Scientist: How does a small helical binder grip a patch of exposed hydrophobic side chains ringed by polar and charged loops? That is the problem posed by this site on cytochrome c from a Gammaproteobacteria bacterium.

The target sequence is: MRFTFSPCRRTEPLRFALATTCWAALEAASAAAAAGLGDGLYSSEQAARGAEAYRATCSSCHALDLRGNSNSPGLRGIGFLFVWEGRSLGEFYTQMRTTMPQESPGSLTEGQYLDILAYILEQNEYPAGDADLANASGELDTVVISTP

The starting binder, of 75 residues, is: QMSRKEYVELMIRKGGEFIRRLEKIKRMSRKTRRKLRRLKELHREVKSSPDPSNELMNEFEQVADEILKDLGLST

The predicted pose of the binder on its target:
């Protein structure tokens, strides 16, 4: 016969030091630290590579000026902003990667999709910065699409 | 993927919100106010149409983009 131990030990929780209201300040600081499209998230060189890739693979359906039509939302201006404002850049990136090019979804490299994304951002007049847009750690999921 | 009907309904809703924001601007050039009047006309046409044409939707979006540019909201 196996002996079974009674597992019940009632230990009163130790007194915790009162958490200060510093957590509220940390939460506000975190919200203020979120990267925005106004912070220069892509390089002009990346956008130039993206322009070439866009022309080669995307422009037949989305036009050279990034305007769509009623069946295919535009990639610049009001048509882009009304659809995407308030959503993450990561959502847009994921949809682009999984649906484009229409003939062969997902056929480009991740680098090519990021270059095209930089081009789309440039055409929507978001400012460029010093580094290429990347998503190695899912960084785009924290970027909210807002008006420039 | 968004259907065409869902897209049109979104553009109607967001367009109405945009127009209301623009109407609160006190100082607007005569040129830009004329575009706002045209935008309101186009918005009504889109709302009243069960299946707005591509041309109608494109003109609505183009006029809205021109207003944004006039106001410096998309430089």
């Amino acid at each position: 016969m196996r002996f079974t131990f009674s597992p019940c030990r009632r230990t009163e929780p130790l007194r915790f030091a009162l958490a200060t209201t510093c957590w509220a300040a940390l939460e506000a600081a975190s919200a203020a630290a979120a990267a925005g499209l106004g912070d220069g998230l892509y390089s002009s060189e990346q956008a130039a590579r993206g322009a070439e890739a866009y022309r080669a693979t995307c422009s037949s359906c989305h036009a050279l000026d990034l305007r769509g039509n009623s069946n295919s939302p535009g990639l610049r201006g009001i048509g882009f902003l009304f659809v995407w404002e308030g959503r993450s850049l990561g959502e847009f990136y994921t949809q682009m990667r999984t649906t484009m090019p229409q003939e062969s979804p997902g056929s480009l490299t991740e680098g090519q999709y990021l270059d095209i994304l930089a081009y789309i951002l440039e055409q929507n007049e978001y400012p460029a910065g010093d580094a290429d847009l990347a998503n190695a750690s899912g960084e785009l999921d924290t970027v909210v699409i807002s008006t420039p | 993927q968004m259907s065409r009907k869902e897209y049109v309904e979104l553009m109607i809703r967001k367009g109405g919100e945009f127009i209301r924001r623009l109407e609160k601007i006190k100082r607007m050039s005569r040129k830009t106010r004329r575009k706002l009047r045209r935008l309101k006309e186009l918005h009504r046409e889109v709302k009243s149409s069960p299946d707005p044409s591509n041309e109608l939707m494109n003109e609505f979006e183009q006029v809205a983009d021109e207003i944004l540019k006039d106001l410096g909201l998309s430089t």

Colleague: The structures and binding changes here all come from computational prediction, and none is measured. The patch consists of the target's I78, F82 and V83. On the binder's first helix, Y7 and L10 rest against V83, while M11, K14 and F18 gather around F82. On its third helix, A64, D65 and L68 meet I78. Each round makes one replacement in the parent, the best design so far.

Scientist: Does Q to W at position 62 improve binding, or is it a liability?

Colleague: Neither; it is predicted to be neutral. The binder's Q62, on the third helix, only grazes the target's R67. Tryptophan lies against that arginine, and the pose shifts. Aromatic rings often pair well with arginine, but this contact brings no evident net gain, so the parent stays.

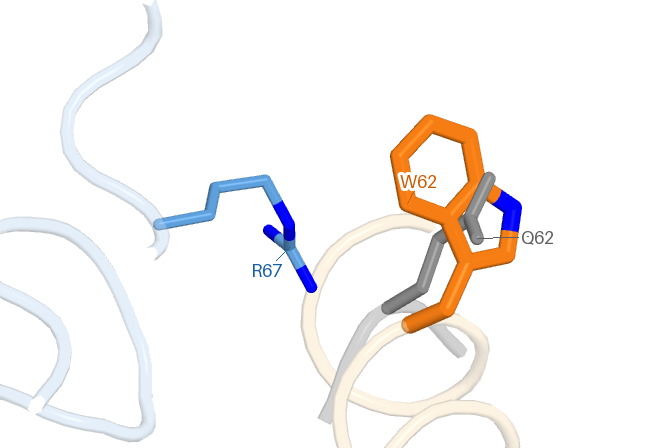
Q to W at binder position 62, with the old side chain gray, the new one orange and the target's R67 blue. Each close-up shows one of several predicted models, with close polar atoms joined by dashes; only those that persist from model to model count as bonds in the text.

Scientist: Does E to D at position 61 sacrifice binding strength?

Colleague: Yes, a great deal of predicted strength is lost. The binder's E61, on the third helix, lightly touches the target's I78 and G79, and the aspartate variant has no reliable placement. The charge is unchanged, so reach or glutamate's greater helix preference may matter, though such faint contacts don't explain the loss. E61 stays.

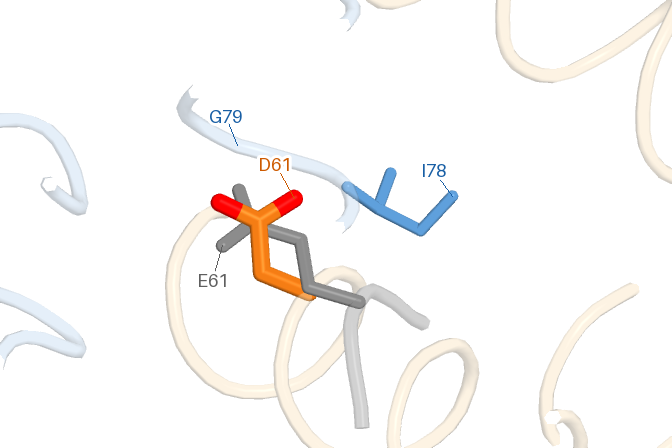
E to D at binder position 61, with the target's I78 and G79.

Scientist: Tell me whether D to L at position 65 affects binding.

Colleague: It seems to: predicted binding weakens. The binder's D65 sits against the target's G77 and I78 and hydrogen bonds to the I78 backbone. With leucine, the pose becomes uncertain. A hydrophobic side chain looks suitable beside isoleucine, but it cannot accept that hydrogen bond, which may be the cost. The parent keeps D65.

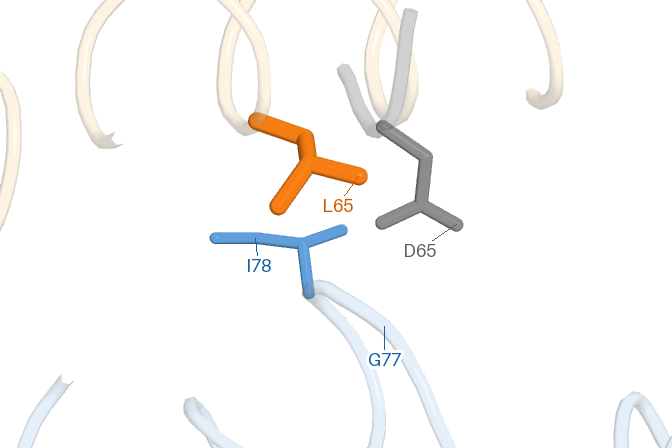
D to L at binder position 65, with the target's G77 and I78.

Scientist: Can I order L to E at position 10 without worrying about losing binding?

Colleague: No, binding is expected to drop sharply. The binder's L10 makes a nonpolar contact with the target's V83, and no convincing complex emerges with glutamate. Burying a carboxylate against valine would strip away its water without offering a polar partner, a likely reason for the loss. L10 remains.

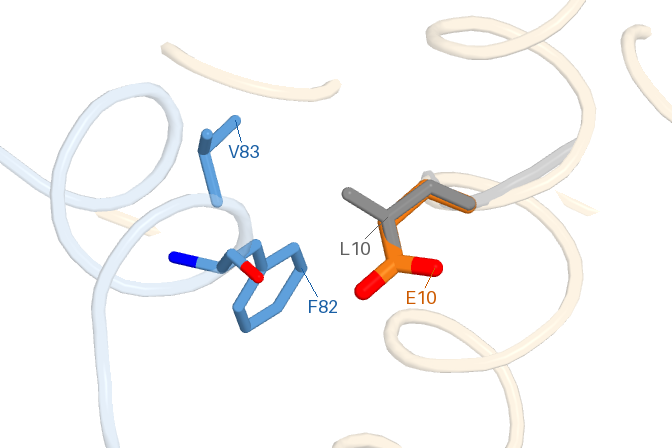
L to E at binder position 10, with the variant laid onto the parent's pose beside the target's F82 and V83.

Scientist: What does G to K at position 15 do to affinity?

Colleague: It greatly reduces predicted affinity. The binder's G15, on the first helix, just brushes the target's F82, and the lysine variant cannot be placed with confidence. Having no side chain, glycine may leave room for that ring, which lysine would crowd. The parent is unchanged.

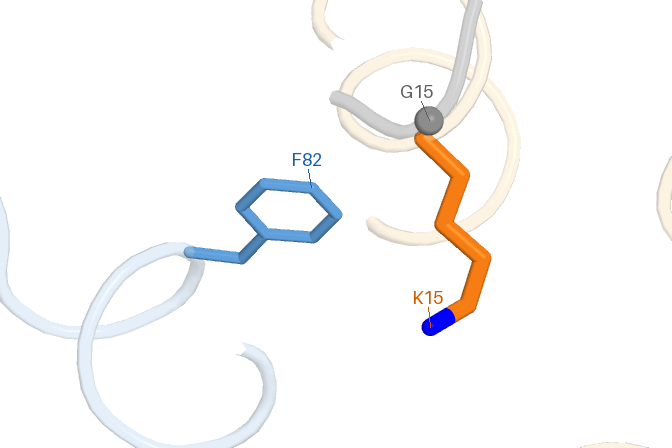
G to K at binder position 15, with the variant laid onto the parent's pose beside the target's F82.

Scientist: Evaluate the effect of S to K at position 74 on affinity.

Colleague: There is no discernible effect on computed affinity. The binder's S74, in the tail after the third helix, skims the target's P148. With lysine the pose shifts, and the residue also reaches the target's N124 and E125, but only faintly. A glancing approach between opposite charges apparently adds little, and S74 stays.

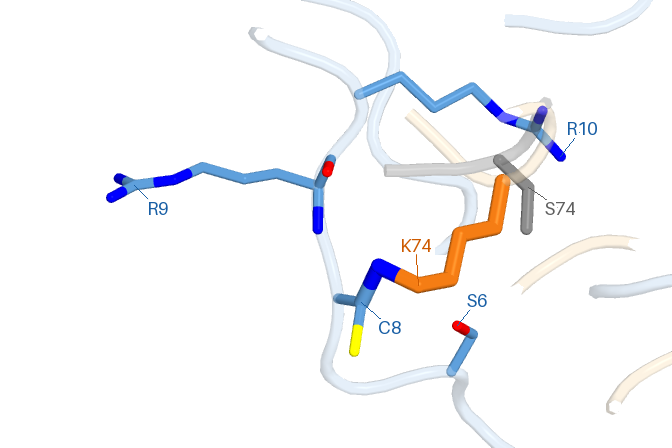
S to K at binder position 74, with the old binder laid onto the new pose and the target's S6, C8, R9 and R10 drawn.

Scientist: Is K to V at position 14 an improvement or a liability?

Colleague: It is a serious liability in the prediction. The binder's K14 lies against the target's F82, whereas the valine variant has no dependable pose. Lysine's long hydrocarbon stem can cover a ring while its charge stays in water. Valine may be too short for that, and it is less suited to a helix. K14 is kept.

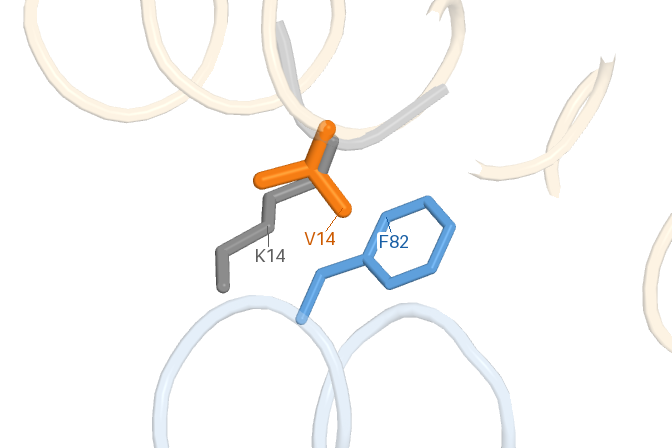
K to V at binder position 14, with the variant laid onto the parent's pose beside the target's F82.

Scientist: Does R to Y at position 4 sacrifice binding strength?

Colleague: No, predicted strength improves. The binder's R4, early in the first helix, hardly meets the target's S70, while tyrosine settles against N71 in the same loop. The pose shifts too: the binder's M2 reaches the target's V83, and its Y7 meets the target's G79 and hydrogen bonds to the G74 backbone, although its F18 leaves the target's I78. A flat ring may fit this loop better than a flexible arginine and help seat the helix. This variant becomes the parent.

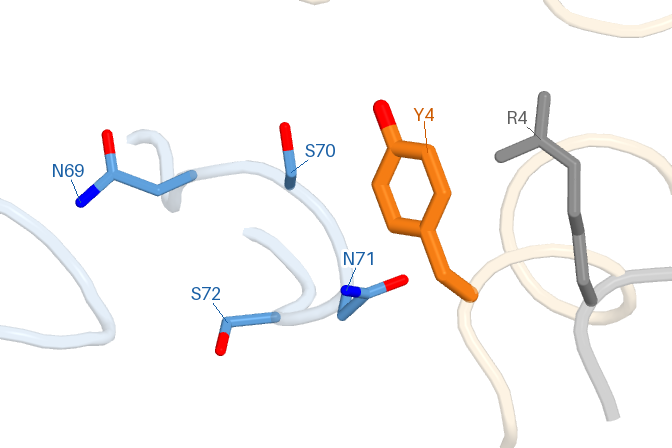
R to Y at binder position 4, with the target's N69, S70, N71 and S72.

Scientist: Tell me whether T to N at position 75 affects binding.

Colleague: It appears to: modelled binding weakens. T75, the binder's terminal residue, hydrogen bonds to the backbone of the target's T147. Asparagine loses that bond and only grazes the target's E125. The bond from the binder's Y7 to the target's G74 backbone also disappears, so the cost may be spread across the interface. The parent stands.

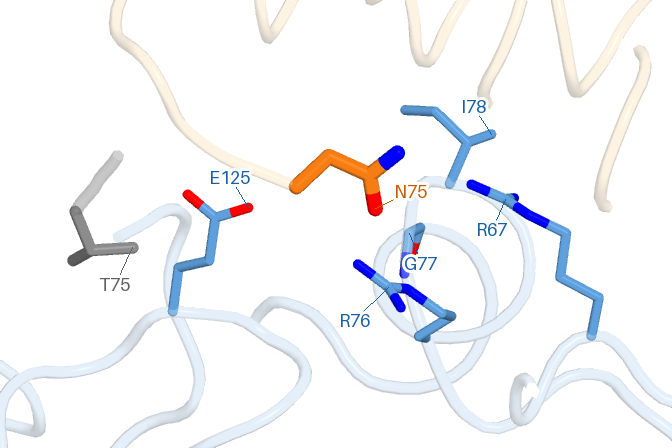
T to N at binder position 75, with the old binder laid onto the new pose and the target's R67, R76, G77, I78 and E125 drawn.

Scientist: Can I order D to E at position 70 without losing binding?

Colleague: Yes, binding is predicted to improve. Neither residue makes a steady target contact from this position on the third helix, so direct contacts don't explain the gain. Glutamate favors helices more than aspartate does and might steady the stretch leading into the tail. E70 joins Y4 in the parent.

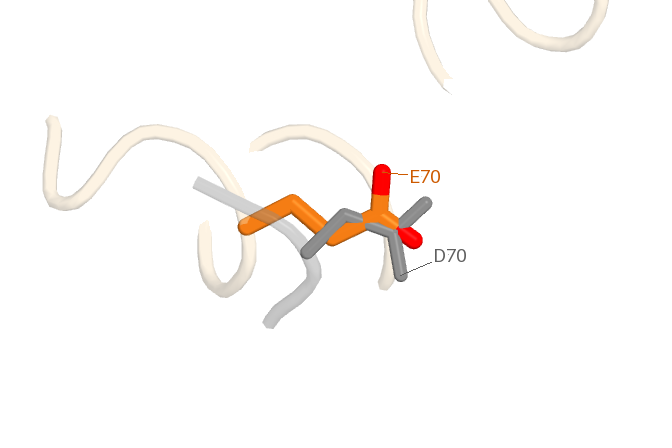
D to E at binder position 70, with no target residue close enough to be drawn.

Scientist: What does T to I at position 75 do to affinity?

Colleague: It raises predicted affinity. In the current parent, the binder's T75 rests on the target's L81 and F82 and hydrogen bonds to E85 through both backbone and side chain. Isoleucine lies against L81, F82 and E85, and its backbone bonds to the target's T147. Fuller coverage of this nonpolar surface plausibly outweighs the lost bonds to E85. I75 is carried forward.

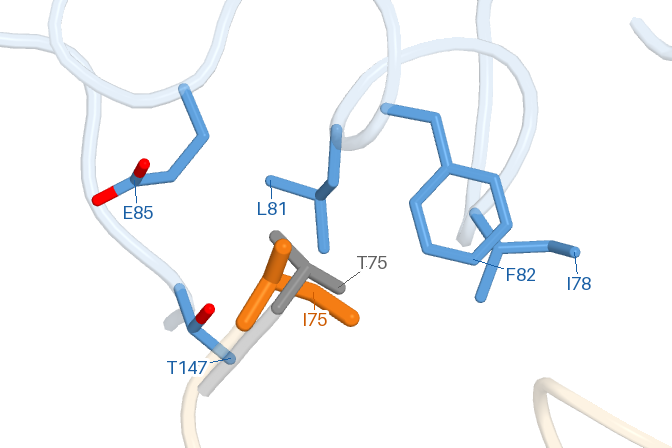
T to I at binder position 75, with the target's I78, L81, F82, E85 and T147.

Scientist: Evaluate the effect of L to V at position 10.

Colleague: Predicted affinity is about the same. Valine keeps leucine's contact with the target's V83 and adds F82, while the binder's N58 loses touch with the target's R67. Set beside the glutamate result, this suggests that the position needs nonpolar character but allows some latitude in size. The parent retains L10.

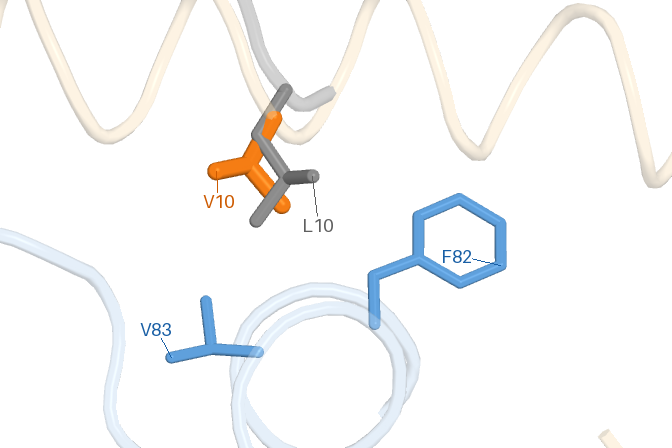
L to V at binder position 10, with the target's F82 and V83.

Scientist: Does G to F at position 15 improve binding, or is it a liability?

Colleague: It is predicted to be a major liability. Phenylalanine presses against the target's F82, which glycine only brushes, but the pose shifts. The binder's I75 gains packing with the target's T147, while its M2 leaves the target's V83, its Y7 leaves G79, and its N54 loses a hydrogen bond to the S70 backbone. Since lysine also fares badly here, bulk is the likely trouble. G15 stays.

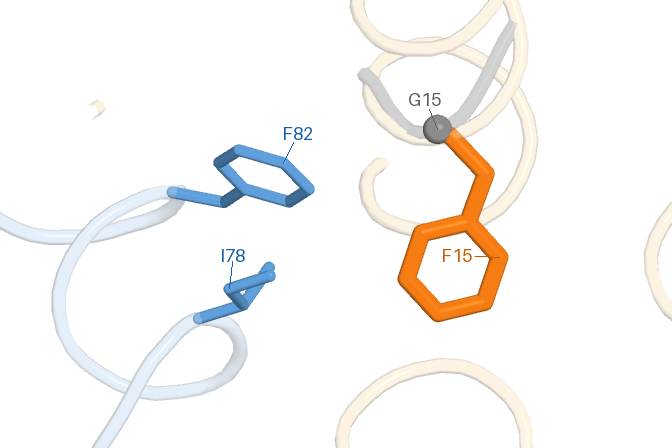
G to F at binder position 15, with the target's I78 and F82.

Scientist: Does M to V at position 11 sacrifice binding strength?

Colleague: Yes, predicted strength falls steeply. The binder's M11 spans the target's I78, G79 and F82, but valine reaches only F82. In the shifted pose, the binder's L10 and F60 meet the target's F82 and its F18 regains I78, yet its Y4 comes away from the target's N69, N71 and S72. Methionine's length and flexibility may let the helix engage both patch and loop together. M11 is retained.

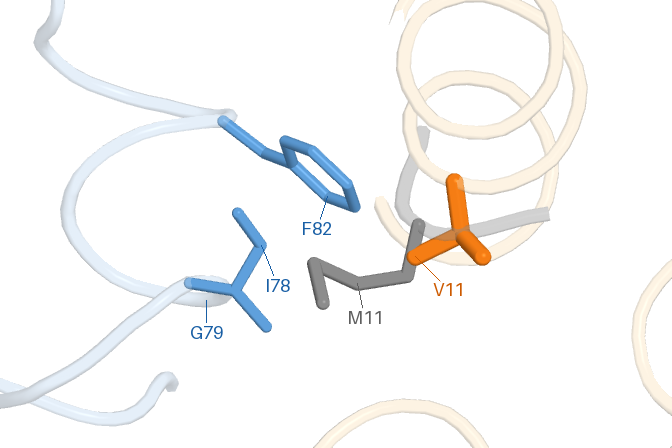
M to V at binder position 11, with the target's I78, G79 and F82.

Scientist: Tell me whether I to Q at position 75 affects binding.

Colleague: It seems to: computed binding is much weaker. The binder's I75 covers the target's L81, F82 and E85 and bonds through its backbone to T147. Glutamine gives up all of this and rests against the target's P148. As with asparagine, a polar amide appears poorly suited to anchoring the tail. I75 stays.

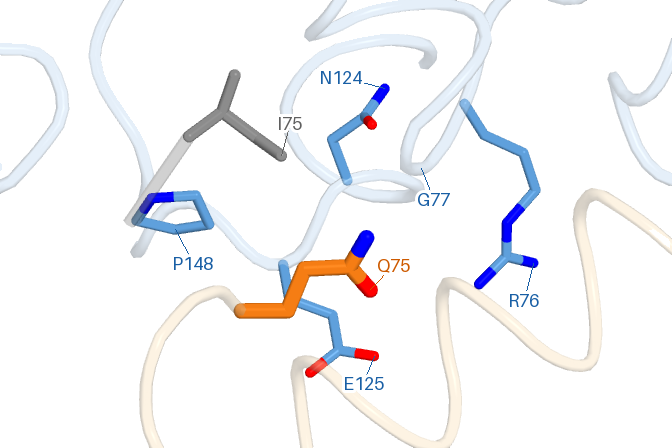
I to Q at binder position 75, with the old binder laid onto the new pose and the target's R76, G77, N124, E125 and P148 drawn.

Scientist: Can I order K to E at position 14 without worrying about binding?

Colleague: No, expect a large drop in predicted binding. The binder's K14 leans on the target's F82, and with glutamate the complex is no longer well defined. Glutamate, like valine, has a shorter hydrocarbon reach than lysine, which could account for both losses, though losing the positive charge may also matter. The parent keeps K14.

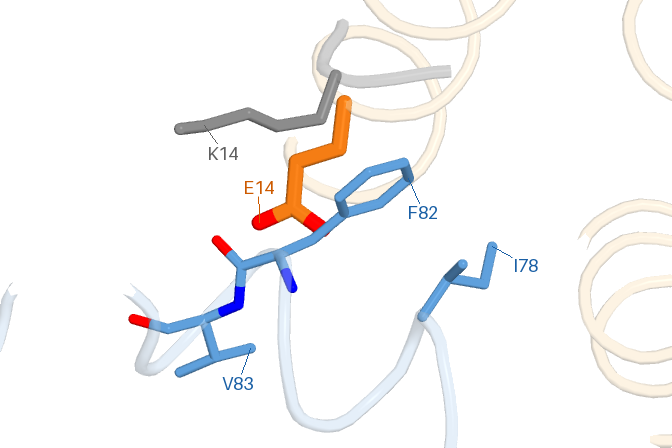
K to E at binder position 14, with the variant laid onto the parent's pose beside the target's I78, F82 and V83.

Scientist: Which design comes out best overall?

Colleague: The one combining R to Y at position 4, D to E at position 70 and T to I at position 75. It is predicted to bind far better than the start, with a confidently modelled interface.

Its sequence is: QMSYKEYVELMIRKGGEFIRRLEKIKRMSRKTRRKLRRLKELHREVKSSPDPSNELMNEFEQVADEILKELGLSI

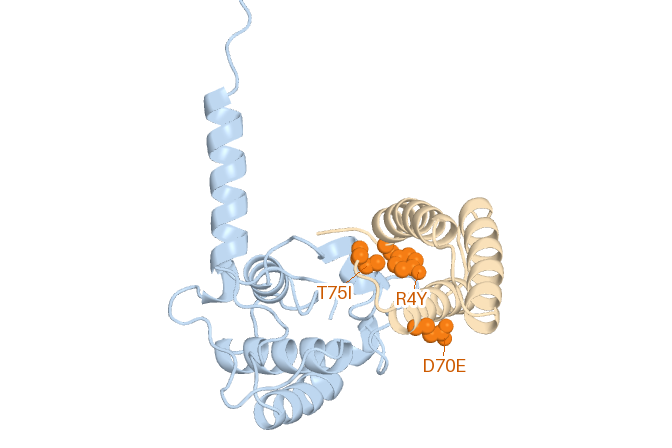
The whole final complex, with the target pale blue, the binder pale orange and the side chains that differ from the start as orange spheres.

Scientist: So what does this target want from a binder?

Colleague: The predictions favor nonpolar coverage of the target's I78, L81, F82 and V83. On the binder, that means leucine or valine at 10, methionine's reach at 11, lysine's long stem at 14 and isoleucine at 75, with glycine leaving room at 15.

Around the patch, they favor the binder's aromatic Y4 and Y7 along the target's loop from N69 to G74. In the final model, the binder's acidic E61 and D65 form salt bridges with the target's R67, D65 also bonds to the target's I78 backbone, and the binder's K69 pairs with the target's E125. Glutamate is preferred to aspartate at binder position 70, perhaps for an indirect reason.

The binder changes to avoid, by these predictions, are a negative charge at 10, shorter side chains at 11, 14 or 61, bulk at 15, a hydrocarbon in place of the acid at 65, and polar amides at 75.